# Antibody replacements against a bacterial plasmid stabilization protein

The starting design is an antibody Fv set against a bacterial plasmid stabilization protein. Every structure here is predicted, and every verdict on binding comes from scoring those models, with nothing measured.

Target: MYKVVLTKQAENFFNLVMKSQPQMGLRISKVIDLLSEEPQCGVPLHGELKGLYKYRVGTYRIIYQISHSKLIITVIDK

Starting design: VH: EVQLVESGGGLVQPGGSLRLSCAASGFTITDYDMHWVRQAPGKGLEWVAYIDADDGTTSYADSVKGRFTISADTSKNTAYLQMNSLRAEDTAVYYCARASYDGPNTLEYWGQGTLVTVSS VL: DIQMTQSPSSLSASVGDRVTITCRASQSVRDGVAWYQQKPGKAPKLLIYSASSLASGVPSRFSGSRSGTDFTLTISSLQPEDFATYYCQQDLYLPTTFGQGTKVEIK

Co-folded model of the target and the binder:
Amino acid sequence: MYKVVLTKQAENFFNLVMKSQPQMGLRISKVIDLLSEEPQCGVPLHGELKGLYKYRVGTYRIIYQISHSKLIITVIDK
Amino acid sequence: EVQLVESGGGLVQPGGSLRLSCAASGFTITDYDMHWVRQAPGKGLEWVAYIDADDGTTSYADSVKGRFTISADTSKNTAYLQMNSLRAEDTAVYYCARASYDGPNTLEYWGQGTLVTVSS
Amino acid sequence: DIQMTQSPSSLSASVGDRVTITCRASQSVRDGVAWYQQKPGKAPKLLIYSASSLASGVPSRFSGSRSGTDFTLTISSLQPEDFATYYCQQDLYLPTTFGQGTKVEIK
């Protein structure tokens, strides 16, 4: 299981979603838990985002990277 | 009502090209991941390609990489599969499928398929 | 790539029989397995997702279960409309992969 770390940008957006759309916030939280256990299940990104992964949650995306034993959530965005 | 209608299949010689279309209705294709899955005559299912039509990310099976291109036209609510350098082993019924809302690779809705025959 | 090994490849059964189809993943996929039914000349239809969740409109005689990397589709009382080919799929990772299929024939 990877240790989950959110960037400030990701944390701010997640908090906004939890406040405005709490059911979507819970879905995003469940996906983050899944990714902490199975980080390789996201879609790898290319180009300028090479080294990052994407996982879709409804109309949102979680952008993350895997660094040693950490799952670094870089962006949560529509 | 969700519907997916494939078109563009037909008979083509080895080395040829075809473009398949998947016209979607009852949902907006930028809201769900879209997939192509094929089935050779008398055989099982083989995943071919995936697209997120909103951000343009794609993924391909190794058997088609470099030859097939998945794309989408959001203004027509349509996904496409451009198939180049076709081989006899590409002969199959090609299905488009829409993923479920919560599972990007769980294929909730399927079209009826379009037949591609690659033969001399 | 994650291989899904499905068995049996075919079976014959009578109406009312309990039918069990199994699928083994070559590595852990958690609960990331779906089951599909395909009738001749038709597209596949989703039956089960997340190993054990019943898709909308699917009769309750269908059920799915998981034990480690072994997954089972069960039809508790086979009906005439259940003759079809059944496929498992691991849907956690790309490339998503399917079992080879199980053809169920009704006597």
């Amino acid at each position: 299981m990877y240790k989950v770390v959110l960037t400030k940008q990701a944390e701010n957006f997640f908090n906004l979603v939890m406040k405005s759309q709490p059911q979507m916030g819970l879905r995003i939280s469940k996906v983050i838990d899944l990714l902490s256990e199975e980080p390789q299940c996201g879609v790898p990104l290319h180009g300028e985002l090479k080294g990052l992964y994407k996982y879709r949650v409804g109309t949102y995306r979680i952008i993350y990277q895997i660094s040693h034993s950490k799952l670094i959530i870089t962006v949560i965005d529509k | 009502e969700v519907q997916l209608v494939e078109s563009g299949g037909g008979l083509v010689q080895p080395g040829g090209s075809l473009r398949l279309s998947c016209a979607a209705s009852g949902f907006t294709i930028t809201d769900y991941d879209m997939h192509w899955v094929r089935q050779a005559p008398g055989k099982g299912l083989e995943w071919v390609a995936y697209i997120d039509a909103d951000d343009g990310t794609t993924s391909y099976a190794d058997s088609v990489k470099g030859r097939f291109t998945i794309s989408a036209d959001t203004s027509k609510n349509t996904a496409y599969l451009q198939m180049n350098s076709l081989r006899a082993e590409d002969t199959a019924v090609y299905y488009c499928a829409r993923a479920s809302y919560d599972g990007p690779n769980t294929l909730e809705y399927w079209g009826q398929g379009t037949l591609v025959t690659v033969s001399s | 790539d994650i291989q899904m090994t499905q068995s049996p490849s075919s079976l014959s059964a009578s109406v009312g029989d309990r039918v069990t189809i199994t699928c083994r993943a070559s590595q852990s996929v958690r609960d990331g397995v779906a089951w599909y039914q395909q009738k001749p000349g038709k597209a596949p239809k989703l039956l089960i997702y997340s190993a054990s969740s019943l898709a909308s409109g699917v009769p309750s005689r269908f059920s799915g279960s998981r034990s480690g990397t072994d997954f089972t589709l069960t039809i508790s009382s086979l009906q005439p409309e259940d003759f079809a080919t059944y496929y498992c799929q691991q849907d956690l990772y790309l490339p998503t992969t399917f079992g080879q299929g199980t053809k169920v024939e009704i006597k």

Numbering runs sequentially along each chain. Heavy-chain aspartates in CDR-H1 and CDR-H2 face the target's basic strand residues K54, R56 and R61. CDR-H3 reaches target Y55, G58 and the helical M24 and R27, while the light chain covers the target from L34 to C41.

## Heavy-chain Y101F

Y101, in CDR-H3, rests against target M24, R27 and G58. With phenylalanine there, the variant scores above the starting design and becomes the running best. F101 keeps these neighbours, and its backbone hydrogen-bonds to that of G58. The ring probably supplies the useful packing, with no need for a hydroxyl.

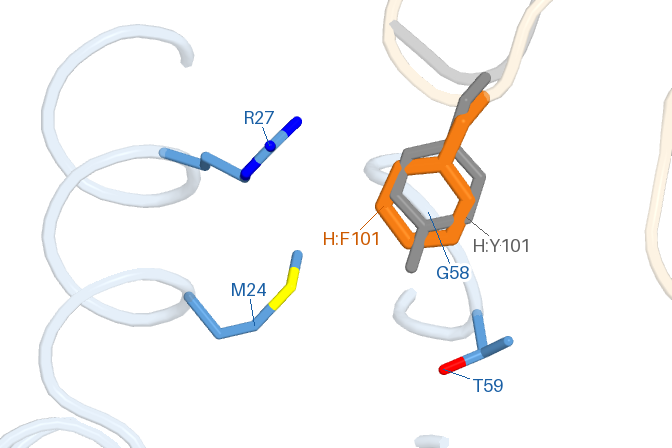
Heavy-chain Y101F near target M24, R27, G58 and T59, with the old side chain gray, the new one orange and target residues blue. Throughout, dashed lines are the polar contacts of just the one model drawn; some don't hold up in repeat predictions, and the text doesn't count them.

## Heavy-chain Y50F

In CDR-H2, Y50 lies against target V43 and hydrogen-bonds to K54. The replacement scores above the running best and is kept. F50 retains V43 but gives up the hydrogen bond. Target K54 has other polar partners, so a purely nonpolar ring may suit this spot better.

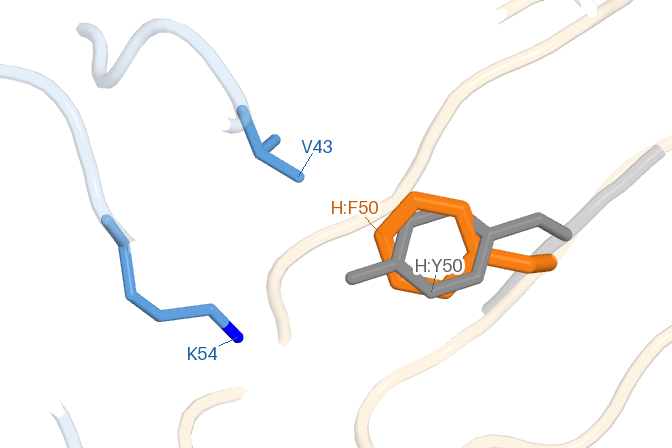
Heavy-chain Y50F beside target V43 and K54.

## Heavy-chain F101E

Glutamate replaces the ring that covers target M24, R27 and G58. This variant scores below the running best. E101 makes only a backbone hydrogen bond to R27, and heavy-chain D102 loses its salt bridge to that arginine. The site seems to need nonpolar bulk more than another acid.

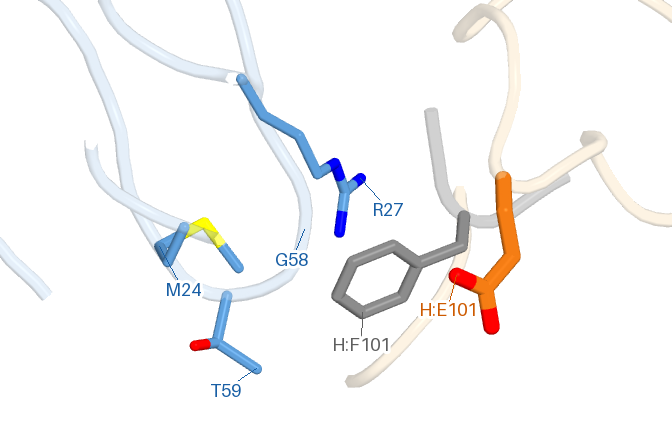
Heavy-chain F101E with target M24, R27, G58 and T59.

## Light-chain Y93T

Y93, in CDR-L3, lies across target E38, Q40 and C41 and hydrogen-bonds to E38. Threonine scores far below the running best. It only grazes Q40 and C41, and is probably too short to cover this patch.

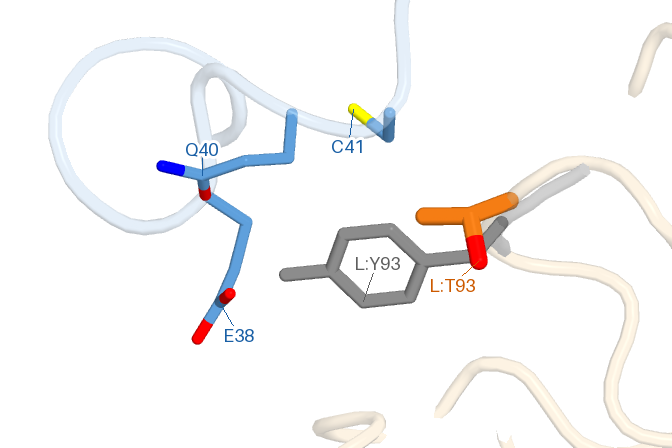
Light-chain Y93T facing target E38, Q40 and C41.

## Heavy-chain T30Y/D31N/P104E

T30 and D31, in CDR-H1, make backbone hydrogen bonds to target R56, while P104 in CDR-H3 sits against Y55. Together the replacements score far below the running best.

N31 keeps its bond, but Y30 and E104 hardly reach their partners. Heavy-chain D102 and G103 gain hydrogen bonds to the target backbone, while F101 loses its G58 bond and its packing with M24 and R27. CDR-H3 appears to shift, though no single replacement can be blamed.

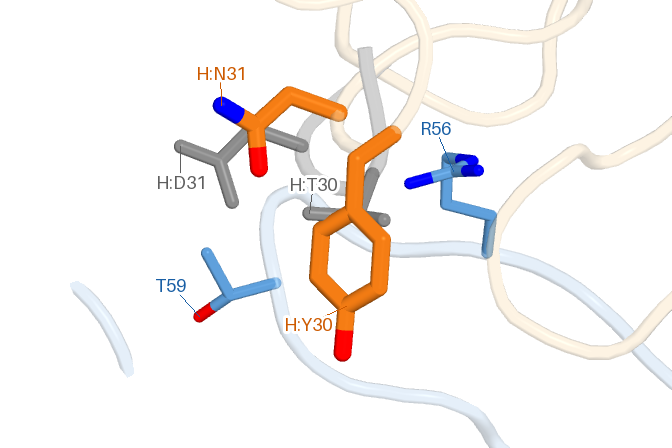
Heavy-chain T30Y and D31N near target R56 and T59.

## Heavy-chain N105R with light-chain R30K/V33L

Heavy-chain N105 and light-chain V33 have no lasting target contact. Light-chain R30, in CDR-L1, forms a salt bridge with target E37 and leans on E38. The combination scores above the running best, and all three replacements carry forward.

R105 hydrogen-bonds to the backbone of target C41, K30 pairs with both E37 and E38, and L33 stays out of contact. Heavy-chain T57 also settles against target K54. The added polar contacts plausibly help, but the credit belongs to the set.

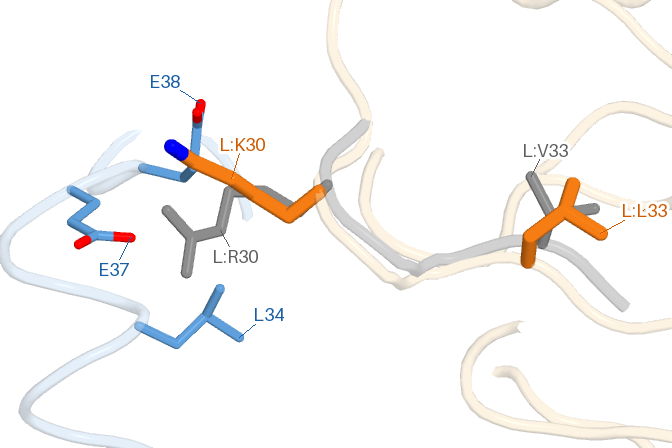
Light-chain R30K and V33L with target L34, E37 and E38.

## Heavy-chain F50I

Isoleucine takes the place of the ring touching target V43. It scores below the running best. I50 holds no stable target contact, and heavy-chain T57 stops packing against K54. Nonpolar character alone seems insufficient without the ring's reach.

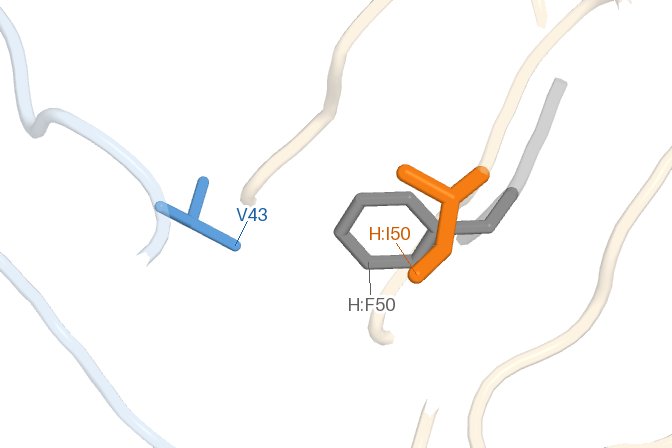
Heavy-chain F50I next to target V43.

## Light-chain Y93F

This replacement removes the hydroxyl from the tyrosine that hydrogen-bonds to target E38 and covers E38, Q40 and C41. The variant scores about level with the running best, so Y93 stays. F93 keeps the packing without the hydrogen bond, suggesting that the ring does most of the work.

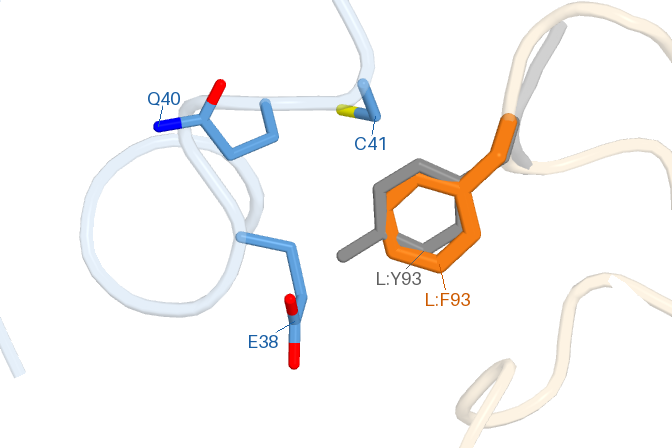
Light-chain Y93F against target E38, Q40 and C41.

## Heavy-chain T30Q/D33Q with light-chain Y93N

Heavy-chain T30 makes a backbone hydrogen bond to target R56, and D33 forms a salt bridge with it. Light-chain Y93 spans target E38, Q40 and C41. The result falls far below the running best.

Q30 keeps its bond, but Q33 loses contact and N93 merely brushes Q40 and C41. Heavy-chain D52 and D54 release target R61, with D54 turning to R56. Losing the ring and disturbing the charge network may both contribute.

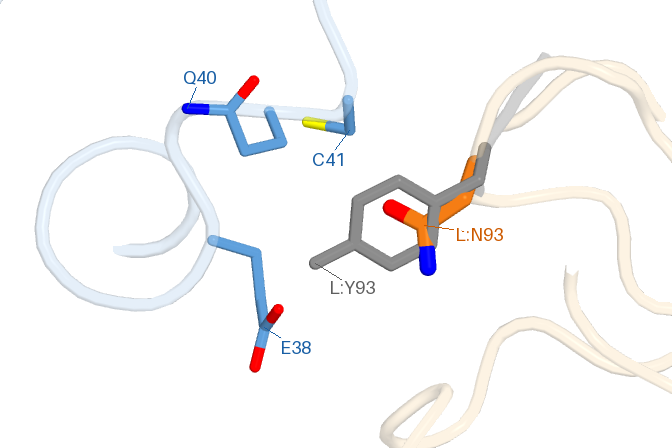
Light-chain Y93N with target E38, Q40 and C41.

## Heavy-chain D55F

D55, in CDR-H2, forms salt bridges with target K54 and R61. Phenylalanine scores roughly even with the running best and is not adopted. F55 nestles against target L45, K54, R61 and I63, while heavy-chain D54 and T57 lose some packing. The new nonpolar contact may offset the missing charge.

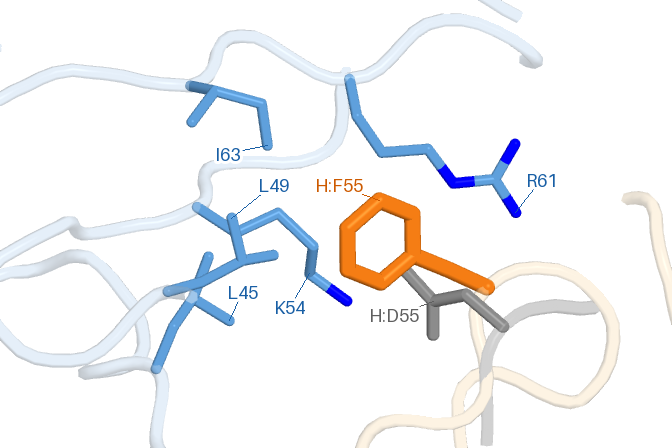
Heavy-chain D55F among target L45, L49, K54, R61 and I63.

## Heavy-chain D52E

D52 pairs with target K54, R56 and R61 from CDR-H2. Lengthening it gives a variant that scores below the running best. E52 keeps the same salt bridges, while heavy-chain D54 gains one with R56 and stops packing against R61. These contacts do not clearly explain the drop, though the longer chain may fit less comfortably.

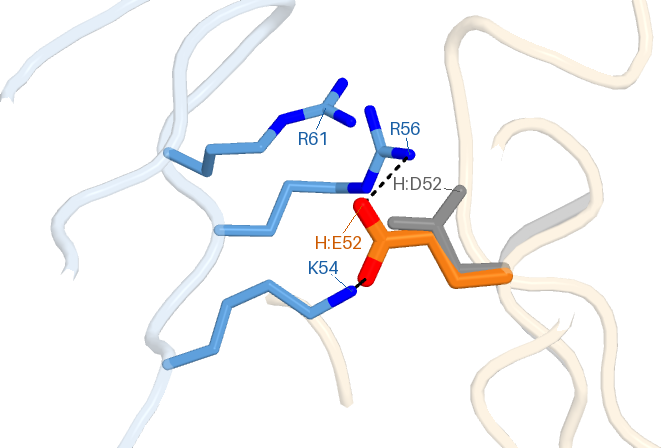
Heavy-chain D52E with target K54, R56 and R61.

## Heavy-chain D33W

Tryptophan replaces the CDR-H1 aspartate paired with target R56. The variant scores far below the running best. W33 contacts V43 and R56 but cannot form a salt bridge, and heavy-chain D52 loses its bridge to R61. A small acid probably helps organize this charged cluster.

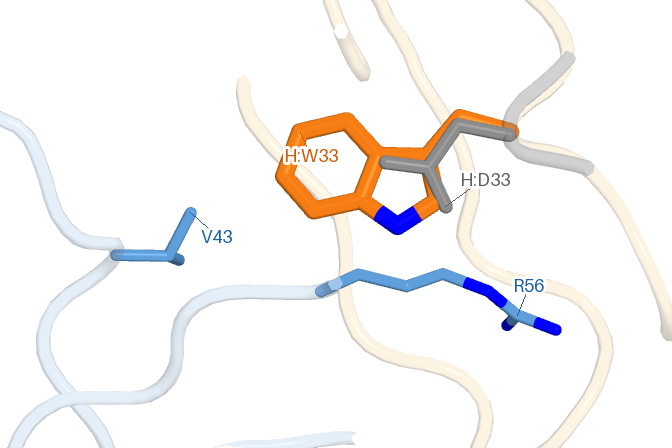
Heavy-chain D33W near target V43 and R56.

## Heavy-chain P104G

P104 presses its ring against target Y55. With glycine, the design scores below the running best. G104 scarcely meets Y55, and its flexibility may also loosen CDR-H3.

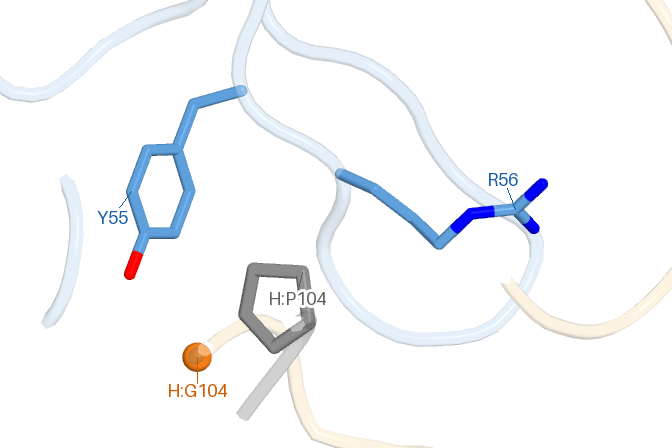
Heavy-chain P104G beside target Y55 and R56.

## Heavy-chain F101Y/R105N with light-chain K30R

These replacements restore starting residues. Heavy-chain F101 covers target M24, R27 and G58, R105 bonds to the C41 backbone, and light-chain K30 pairs with E37 and E38. The reversal scores below the running best.

Y101 keeps the packing and the G58 backbone bond, which is therefore not unique to phenylalanine, and adds a backbone bond to R27. R30 still pairs with both glutamates. N105 loses C41, and heavy-chain T57 no longer packs against K54. Those losses may matter, but the replacements are not tested separately here.

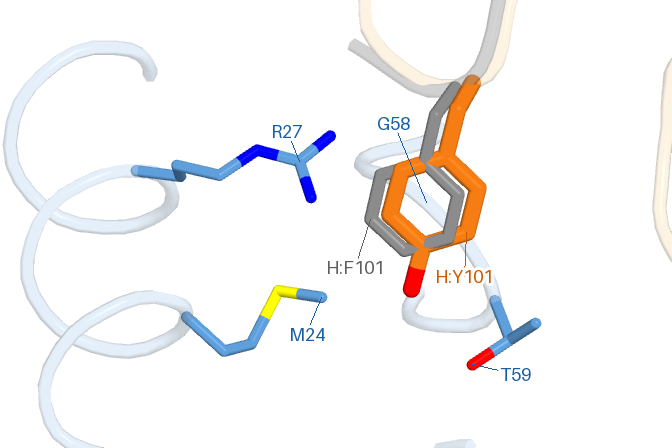
Heavy-chain F101Y with target M24, R27, G58 and T59.

## Heavy-chain Y32L

Y32, in CDR-H1, makes only glancing contact with target R56. Leucine scores about the same as the running best and is not kept. L32 touches target G58 and heavy-chain D52 gains packing with R56, apparently to little effect.

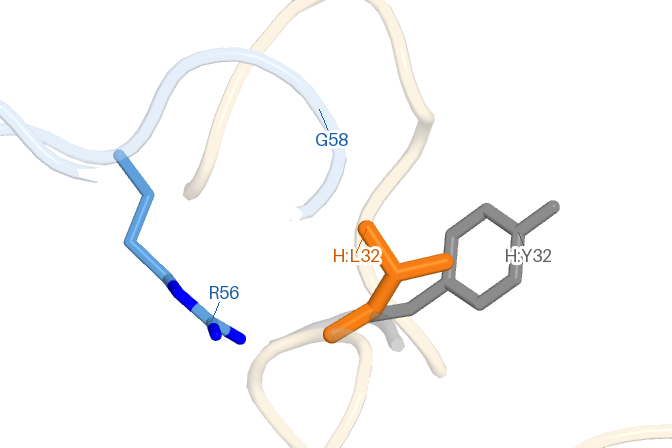
Heavy-chain Y32L near target R56 and G58.

## The final design

The best design overall carries heavy-chain Y50F/Y101F/N105R and light-chain R30K/V33L. It scores far above the start, and its interface is predicted with confidence.

Final design: VH: EVQLVESGGGLVQPGGSLRLSCAASGFTITDYDMHWVRQAPGKGLEWVAFIDADDGTTSYADSVKGRFTISADTSKNTAYLQMNSLRAEDTAVYYCARASFDGPRTLEYWGQGTLVTVSS VL: DIQMTQSPSSLSASVGDRVTITCRASQSVKDGLAWYQQKPGKAPKLLIYSASSLASGVPSRFSGSRSGTDFTLTISSLQPEDFATYYCQQDLYLPTTFGQGTKVEIK

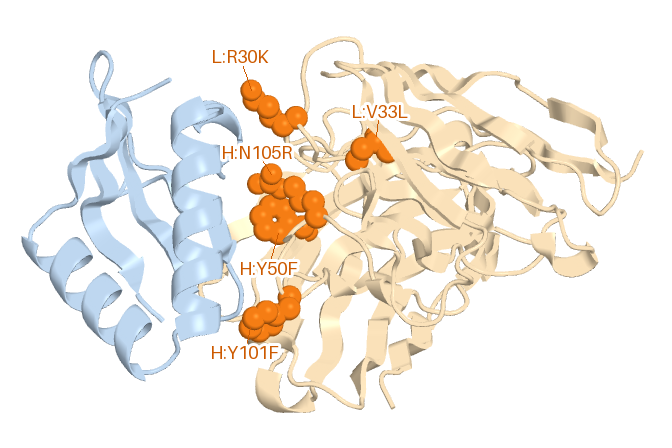
The whole final complex, with the target pale blue, the binder pale orange and side chains that differ from the start as orange spheres.

## What this target wants

The predictions favor short acids at heavy-chain 33 and 52, facing the basic patch of target K54, R56 and R61. Heavy-chain 55 accepts either aspartate or phenylalanine, and 32 either tyrosine or leucine.

Rings carry much of the remaining modelled interface: phenylalanine at heavy-chain 50 against target V43 and at 101 against M24, R27 and G58, proline at 104 against Y55, and tyrosine or phenylalanine at light-chain 93 over E38, Q40 and C41. Heavy-chain R105 and light-chain K30, near the target's acidic stretch, are favored as a set with light-chain L33.

The models argue against trading these rings for small or acidic side chains, lengthening heavy-chain D52, or putting a bulky aromatic in place of heavy-chain D33.